Client: One glutamate stands out on this target, a bacterial TRASH domain-containing protein, because the starting 90-residue minibinder surrounds it with side chains.

Target: MLKLIFLVGILYAFFKVWKFMKQIGGSVNRGLSEMENRQVDDIMIQDPVCKIYFPRREGFHLNDNGNNLYFCSKECRSRYLMDKNNV

Starting binder: SKRELMRAFLEPGMEIMEEMVRRSGSERAEQFVRMVRRLGERAMETGDYEGAARRIQNTFLWNRDSEVIREMLPYLALLIGAARFIAEQN

Predicted complex (target, then binder):
Amino acid sequence: MLKLIFLVGILYAFFKVWKFMKQIGGSVNRGLSEMENRQVDDIMIQDPVCKIYFPRREGFHLNDNGNNLYFCSKECRSRYLMDKNNV
Amino acid sequence: SKRELMRAFLEPGMEIMEEMVRRSGSERAEQFVRMVRRLGERAMETGDYEGAARRIQNTFLWNRDSEVIREMLPYLALLIGAARFIAEQN
């Protein structure tokens, strides 16, 4: 019973995603204009400490001798700084 | 309300994925789950549920080389669908 409810929810989500993808195929020009307005915020970047990929807008910036690094969390940024300082 | 509905989907999904992280011990999976939580909470703060759904989906796709993260797909799909459903409500 509970698994059936879960399955229905999953199928609904996949159907919505699939239907949405078909709409994008027919409406590419509108979608491209909206994406251009938010494109910088949707860039995926990799945390050099934990190696996850995440949206840059959610990242914590650090300039390391001219290198712009982004971290998924303040914890990862702090750990990078401690490693850099030979501790 | 939209915020309460989003929280109702977010909290159970986070609990399950956090348990999967504890069982695996994967730091990468732990940071992934934290990012998903942050994206969902950001949606509740800003009201941008469609953007959150897009970002959660992209974050999963870019990290799906991890087996632990791939196993989270059912829960992520439900969360993504819920966020898009909420975005369609007036």

Consultant: That is target E58, which meets the binder's second helix. The third helix lies against target D42, M44 and Y53. Every structure and outcome here is a computer prediction, not a measurement. Each trial mutates the parent, the best binder so far.

Client: What's the verdict on L39M/R55Y/T59R/N63H?

Consultant: Very unfavourable, with far weaker predicted binding. In the parent, L39 touches target E58, R55 pairs with target D42, T59 grazes target Y53, and N63 hydrogen-bonds to that tyrosine's backbone. The variant has no reliable placement, so blame cannot be assigned.

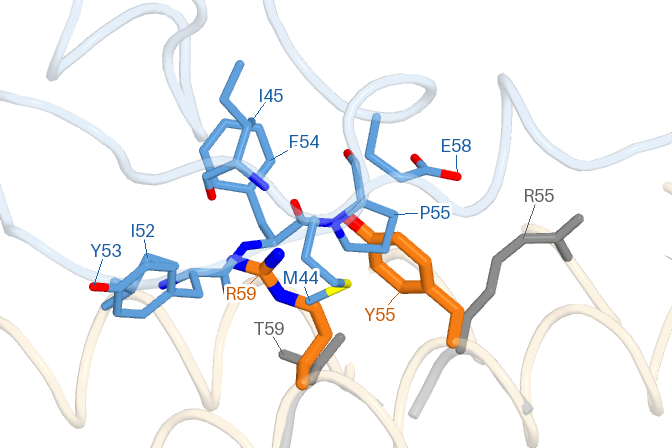
R55Y/T59R overlaid on the parent's pose near target M44, Y53 and P55, with old side chains gray, new ones orange and target residues blue. Throughout, dashed lines are the polar contacts of just the one model drawn; only those that persist from model to model count as bonds in the text.

Client: Does R42W/L78F improve affinity?

Consultant: No, predicted affinity drops. Tryptophan gives up R42's salt bridge to target E58, while F78, on the fourth helix, gains a contact with target A13 as the binder repositions. The lost charge pair is a plausible cause.

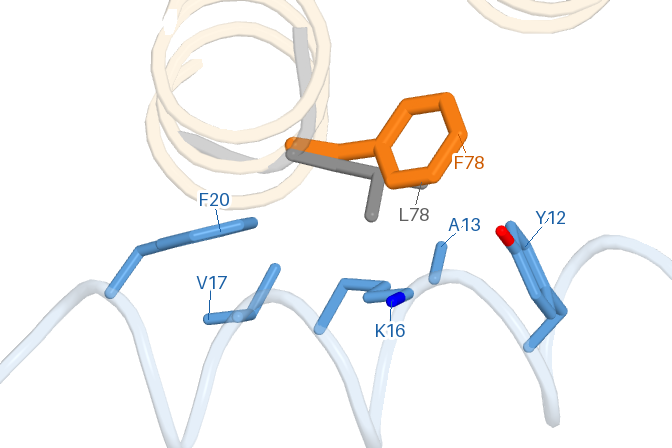
L78F near target A13, K16 and V17, with the parent overlaid on the new pose.

Client: Where does Q31H land relative to the parent?

Consultant: Above it in predicted binding, so it becomes the parent. The binder shifts, but this second-helix position still lies against target C50, I52 and C72. A flat ring may fit that sulfur-rich patch better, though the contacts alone don't explain the gain.

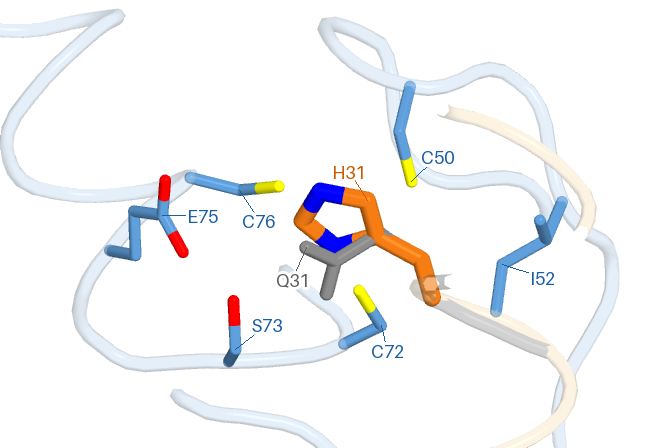
Q31H near target C50, I52 and C72, with the parent overlaid on the new pose.

Client: How would binding shift with H31R/R54E?

Consultant: It is predicted to weaken. R31 keeps the histidine's partners and reaches target C76 as the binder moves. On the third helix, R54E removes a salt bridge to target D42. Putting an acid near that aspartate may be the cost, but neither mutation is tested alone.

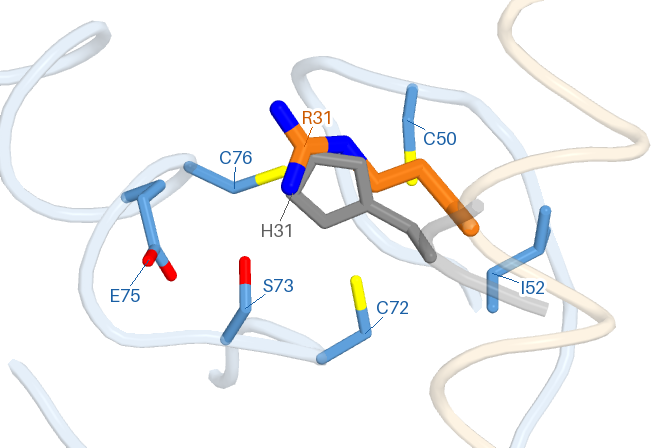
H31R near target C50, I52, C72 and C76.

Client: With R28Y/E88Q, is the binder stronger or weaker?

Consultant: Stronger, by prediction, and both mutations carry forward. R28 rests against target I52, whereas Y28 also covers target K51. An uncharged ring should suit an isoleucine and a lysine's hydrocarbon stem. E88Q only loses a faint contact with target K16, so the tyrosine is the likelier, though unproven, contributor.

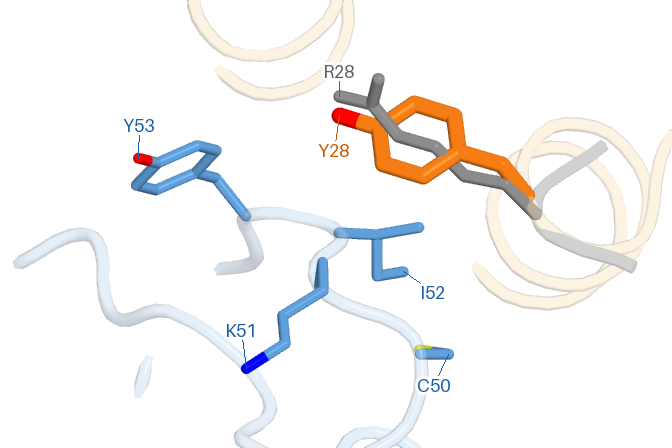
R28Y near target K51 and I52.

Client: Evaluate R38H/R42H: better, worse or equivalent?

Consultant: A worse binder, as modelled. Both second-helix arginines form salt bridges with target E58, and R38 also bonds to the target backbone at E58 and C72. The shorter, mostly neutral histidines only hydrogen-bond to E58. Binder R55 picks up that glutamate in the altered pose, apparently without compensating.

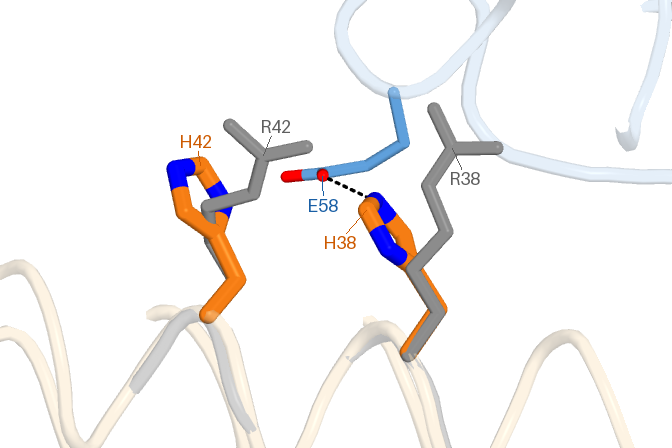
R38H/R42H near target E58, with the parent overlaid on the new pose.

Client: What's the verdict on E27S/M35A?

Consultant: Unfavourable, with weaker predicted binding. Serine loses E27's salt bridge to target R79. M35 nestles among target F54, E58 and C72, while alanine merely brushes target I52, probably leaving a gap. Binder R38 also loses its backbone bond to target C72.

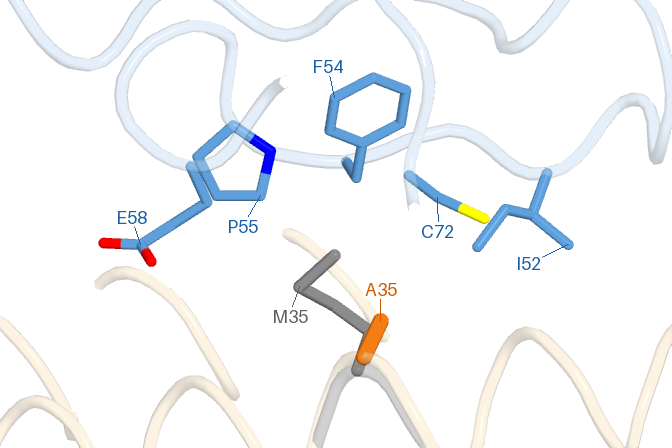
M35A near target I52, F54, E58 and C72.

Client: Does E27Y improve affinity?

Consultant: No, predicted affinity is steady, and the parent stays. Tyrosine replaces the salt bridge to target R79 with a hydrogen bond and lies against that arginine and target C50. This looks like an even trade.

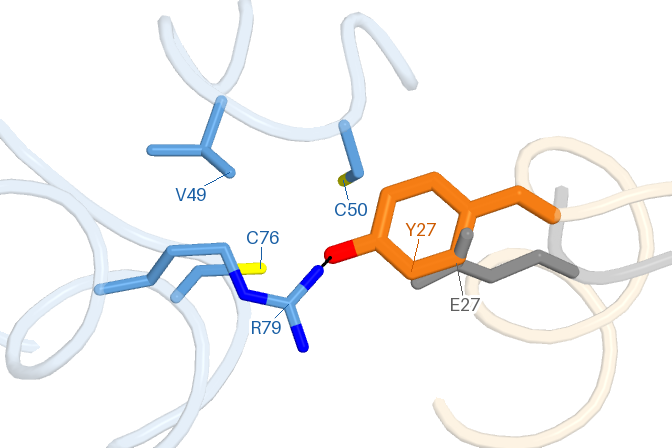
E27Y near target C50 and R79.

Client: Where does H31Q/F32E/N58L/L78F land?

Consultant: Far below the parent in predicted binding. Q31 adds a hydrogen bond to target S73 but undoes an earlier gain. L58 leans on target D42 and M44, and F78 has no lasting target contact. Position 32 only grazes target I52 either way, so replacing its ring with a charge may instead disturb the binder's core.

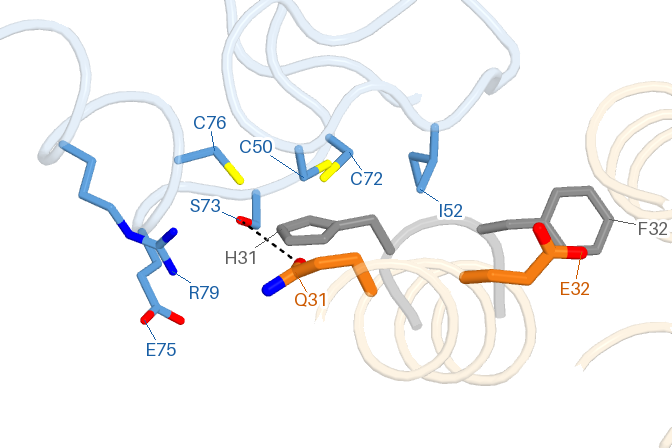
H31Q/F32E near target C50, I52, C72 and S73.

Client: How would binding shift with W62V?

Consultant: It is expected to weaken. The binder resettles, and this third-helix position still touches target M44 and Y53, but valine presumably covers much less of them than a broad ring does.

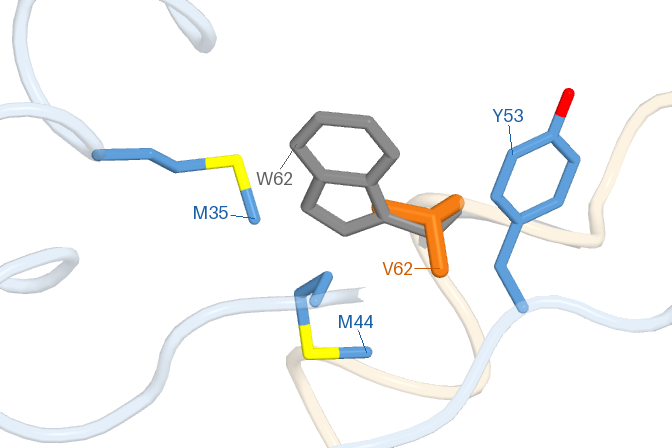
W62V near target M44 and Y53, with the parent overlaid on the new pose.

Client: With R64K, is the binder stronger or weaker?

Consultant: Neither; predicted binding is comparable, and the parent stays. Despite a change in pose, this loop position keeps its charge and has no persistent target contact.

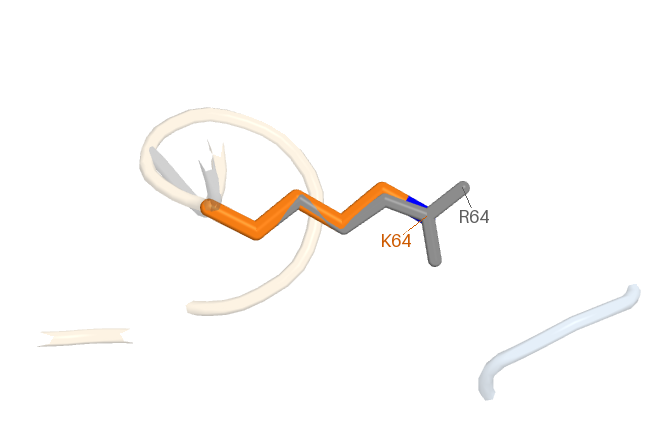
R64K, with the parent overlaid on the new pose and no target residue close enough to draw.

Client: Evaluate M35E/R38H/L39Y/A77L.

Consultant: A far worse binder, as modelled. E35 keeps only target C72, H38 loses the salt bridge to target E58, Y39 still touches that glutamate, and L77 reaches target F14. Binder R55 switches from target D42 to E58. Adding an acid and removing an arginine beside a glutamate probably both hurt.

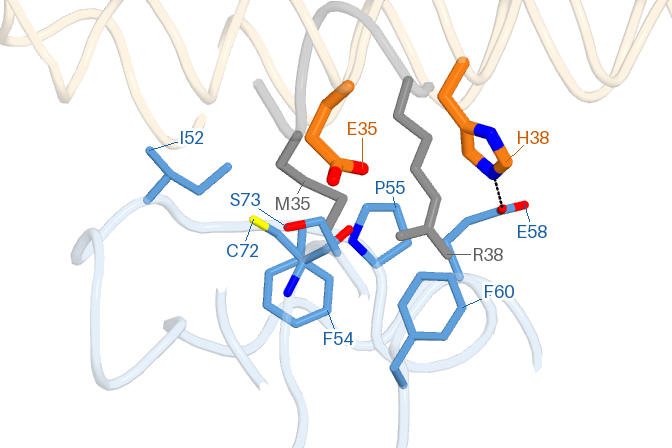
M35E/R38H near target F54, E58, F60 and C72.

Client: What's the verdict on L39G?

Consultant: Very unfavourable, with much weaker predicted binding. Leucine presses against target E58, which glycine scarcely reaches. Binder R38 loses its salt bridge there, although binder R55 gains one. The leucine may hold the R38 pairing in place, and glycine may also loosen the helix.

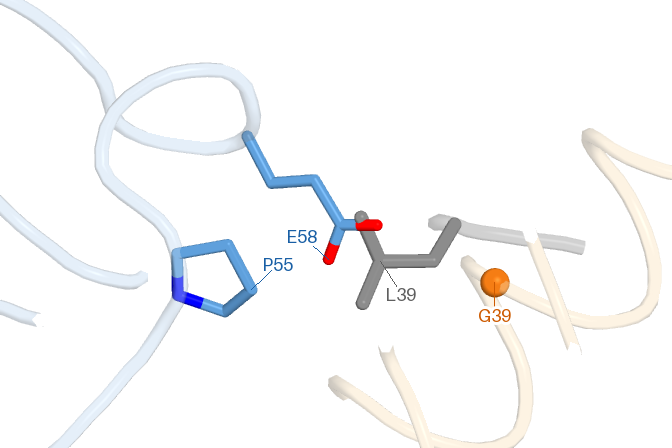
L39G near target P55 and E58.

Client: Does W62Y improve affinity?

Consultant: No, predicted affinity holds steady, so W62 stays. Tyrosine keeps the contacts with target M44 and Y53. Set beside the valine result, this suggests an aromatic face is what matters.

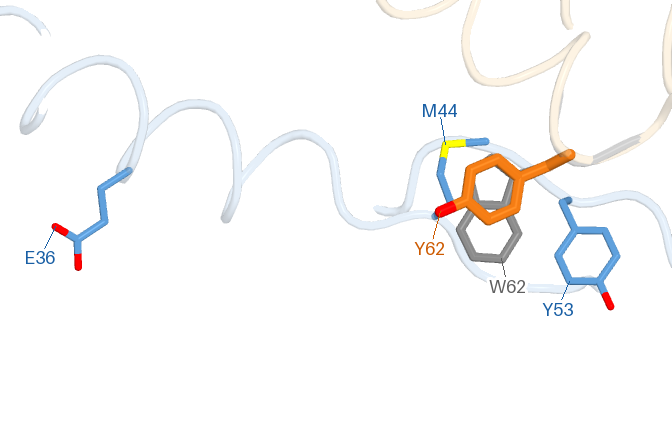
W62Y near target M44 and Y53.

Client: Where does L10V/M35F land?

Consultant: Below the parent in predicted binding. Position 10 stays clear of the target. F35 adds target I52 and P55 to methionine's partners, but binder H31 loses target C72 and binder R38 loses its salt bridge to target E58. The rigid ring may crowd its neighbours.

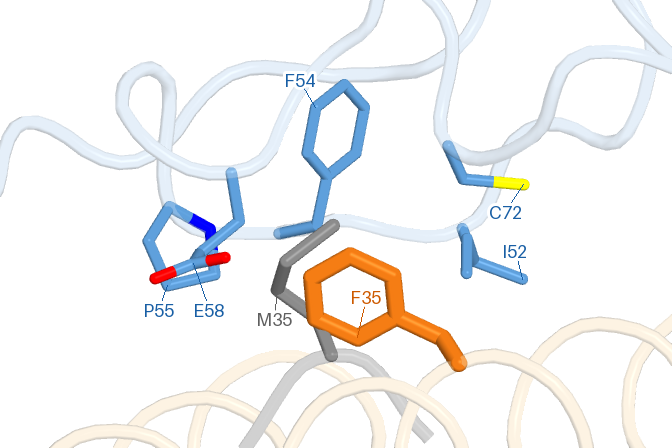
M35F near target I52, F54, P55, E58 and C72.

Client: How would binding shift with K2P/L39I/A77G/F85R?

Consultant: It is predicted to strengthen, making this the parent. I39 keeps target E58 and adds target P55, a good nonpolar partner. In the adjusted pose, binder R55 gains a salt bridge to E58, while binder R38 loses its bond to target C72. P2, G77 and R85 make no lasting target contact, so I39 is a plausible contributor, though it is not isolated.

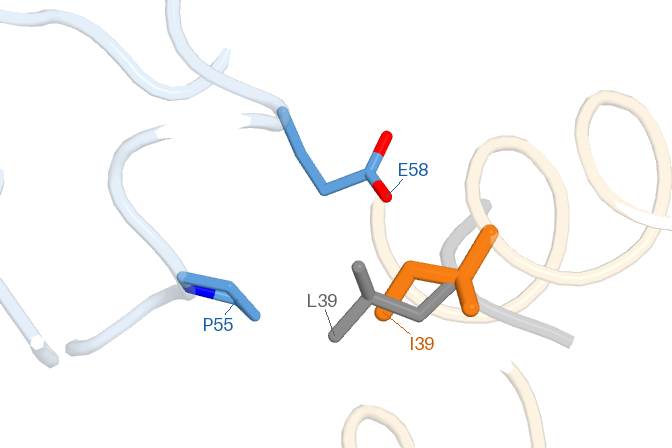
L39I near target P55 and E58.

Client: With R38N/R55Y/F60V/G77K, is the binder stronger or weaker?

Consultant: Much weaker, by prediction. N38 lets go of target E58 and F60. Y55 still touches target P55 and R57 but cannot form the salt bridges to target D42 and E58. V60 stays off the target, and K77 skims target M21. Losing both arginines probably dominates.

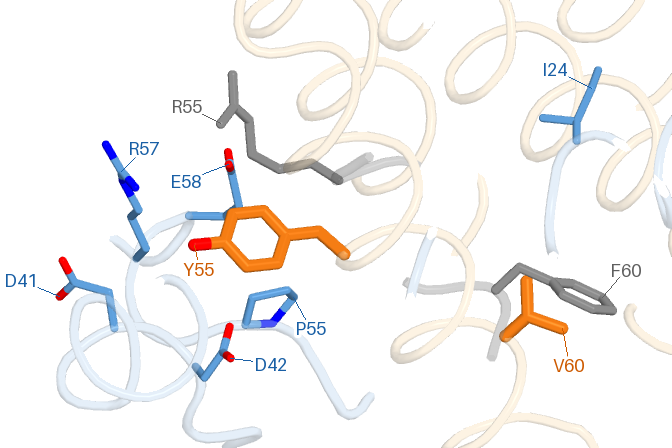
R55Y/F60V near target D42, P55, R57 and E58.

Client: Evaluate G13I/H31K.

Consultant: Equivalent, as modelled, so the parent stays. Position 13 remains off the interface. K31 keeps the histidine's partners, adds target C76 and pairs with target E75, but its charge sits near target R79, perhaps cancelling the benefit.

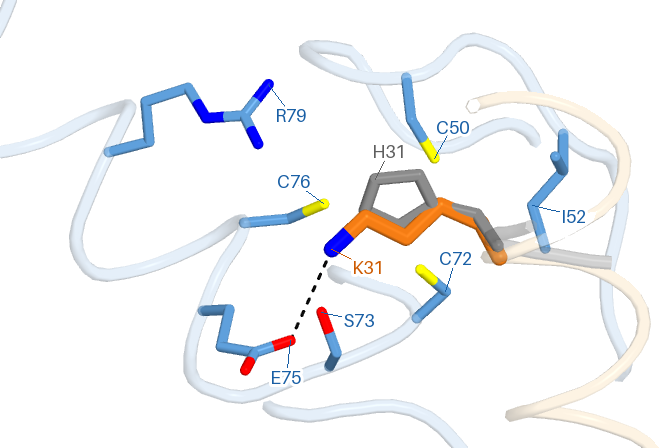
H31K near target C50, C72, E75 and R79.

Client: Which design is best overall?

Consultant: The one carrying K2P/R28Y/Q31H/L39I/A77G/F85R/E88Q. Its predicted binding is far better than the starting design's, and its interface is modelled with confidence.

Final binder: SPRELMRAFLEPGMEIMEEMVRRSGSEYAEHFVRMVRRIGERAMETGDYEGAARRIQNTFLWNRDSEVIREMLPYLGLLIGAARRIAQQN

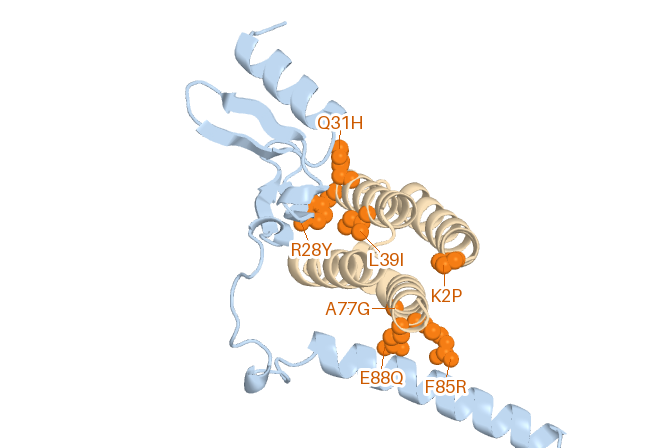
The final complex, with the target pale blue, the binder pale orange and side chains that differ from the start as orange spheres.

Client: What does this target want from a binder?

Consultant: The predictions favour arginines at binder positions 38, 42, 54 and 55, facing target E58 and D42. Beside them, they favour flexible methionine at 35 and leucine or isoleucine at 39.

Along the target's C50, K51 and I52, they favour tyrosine at binder position 28 and histidine at 31, where lysine also seems tolerated. Position 62 takes tryptophan or tyrosine against target M44 and Y53, and 27 takes glutamate or tyrosine against target R79. Binder R34 and N63 keep their links to target E75 and Y53, though neither is tested alone.

The predictions argue against glycine at 39 and valine at 62. Less directly, since these come in combinations, they argue against removing those four arginines or putting a small, acidic or bulky aromatic residue at 35.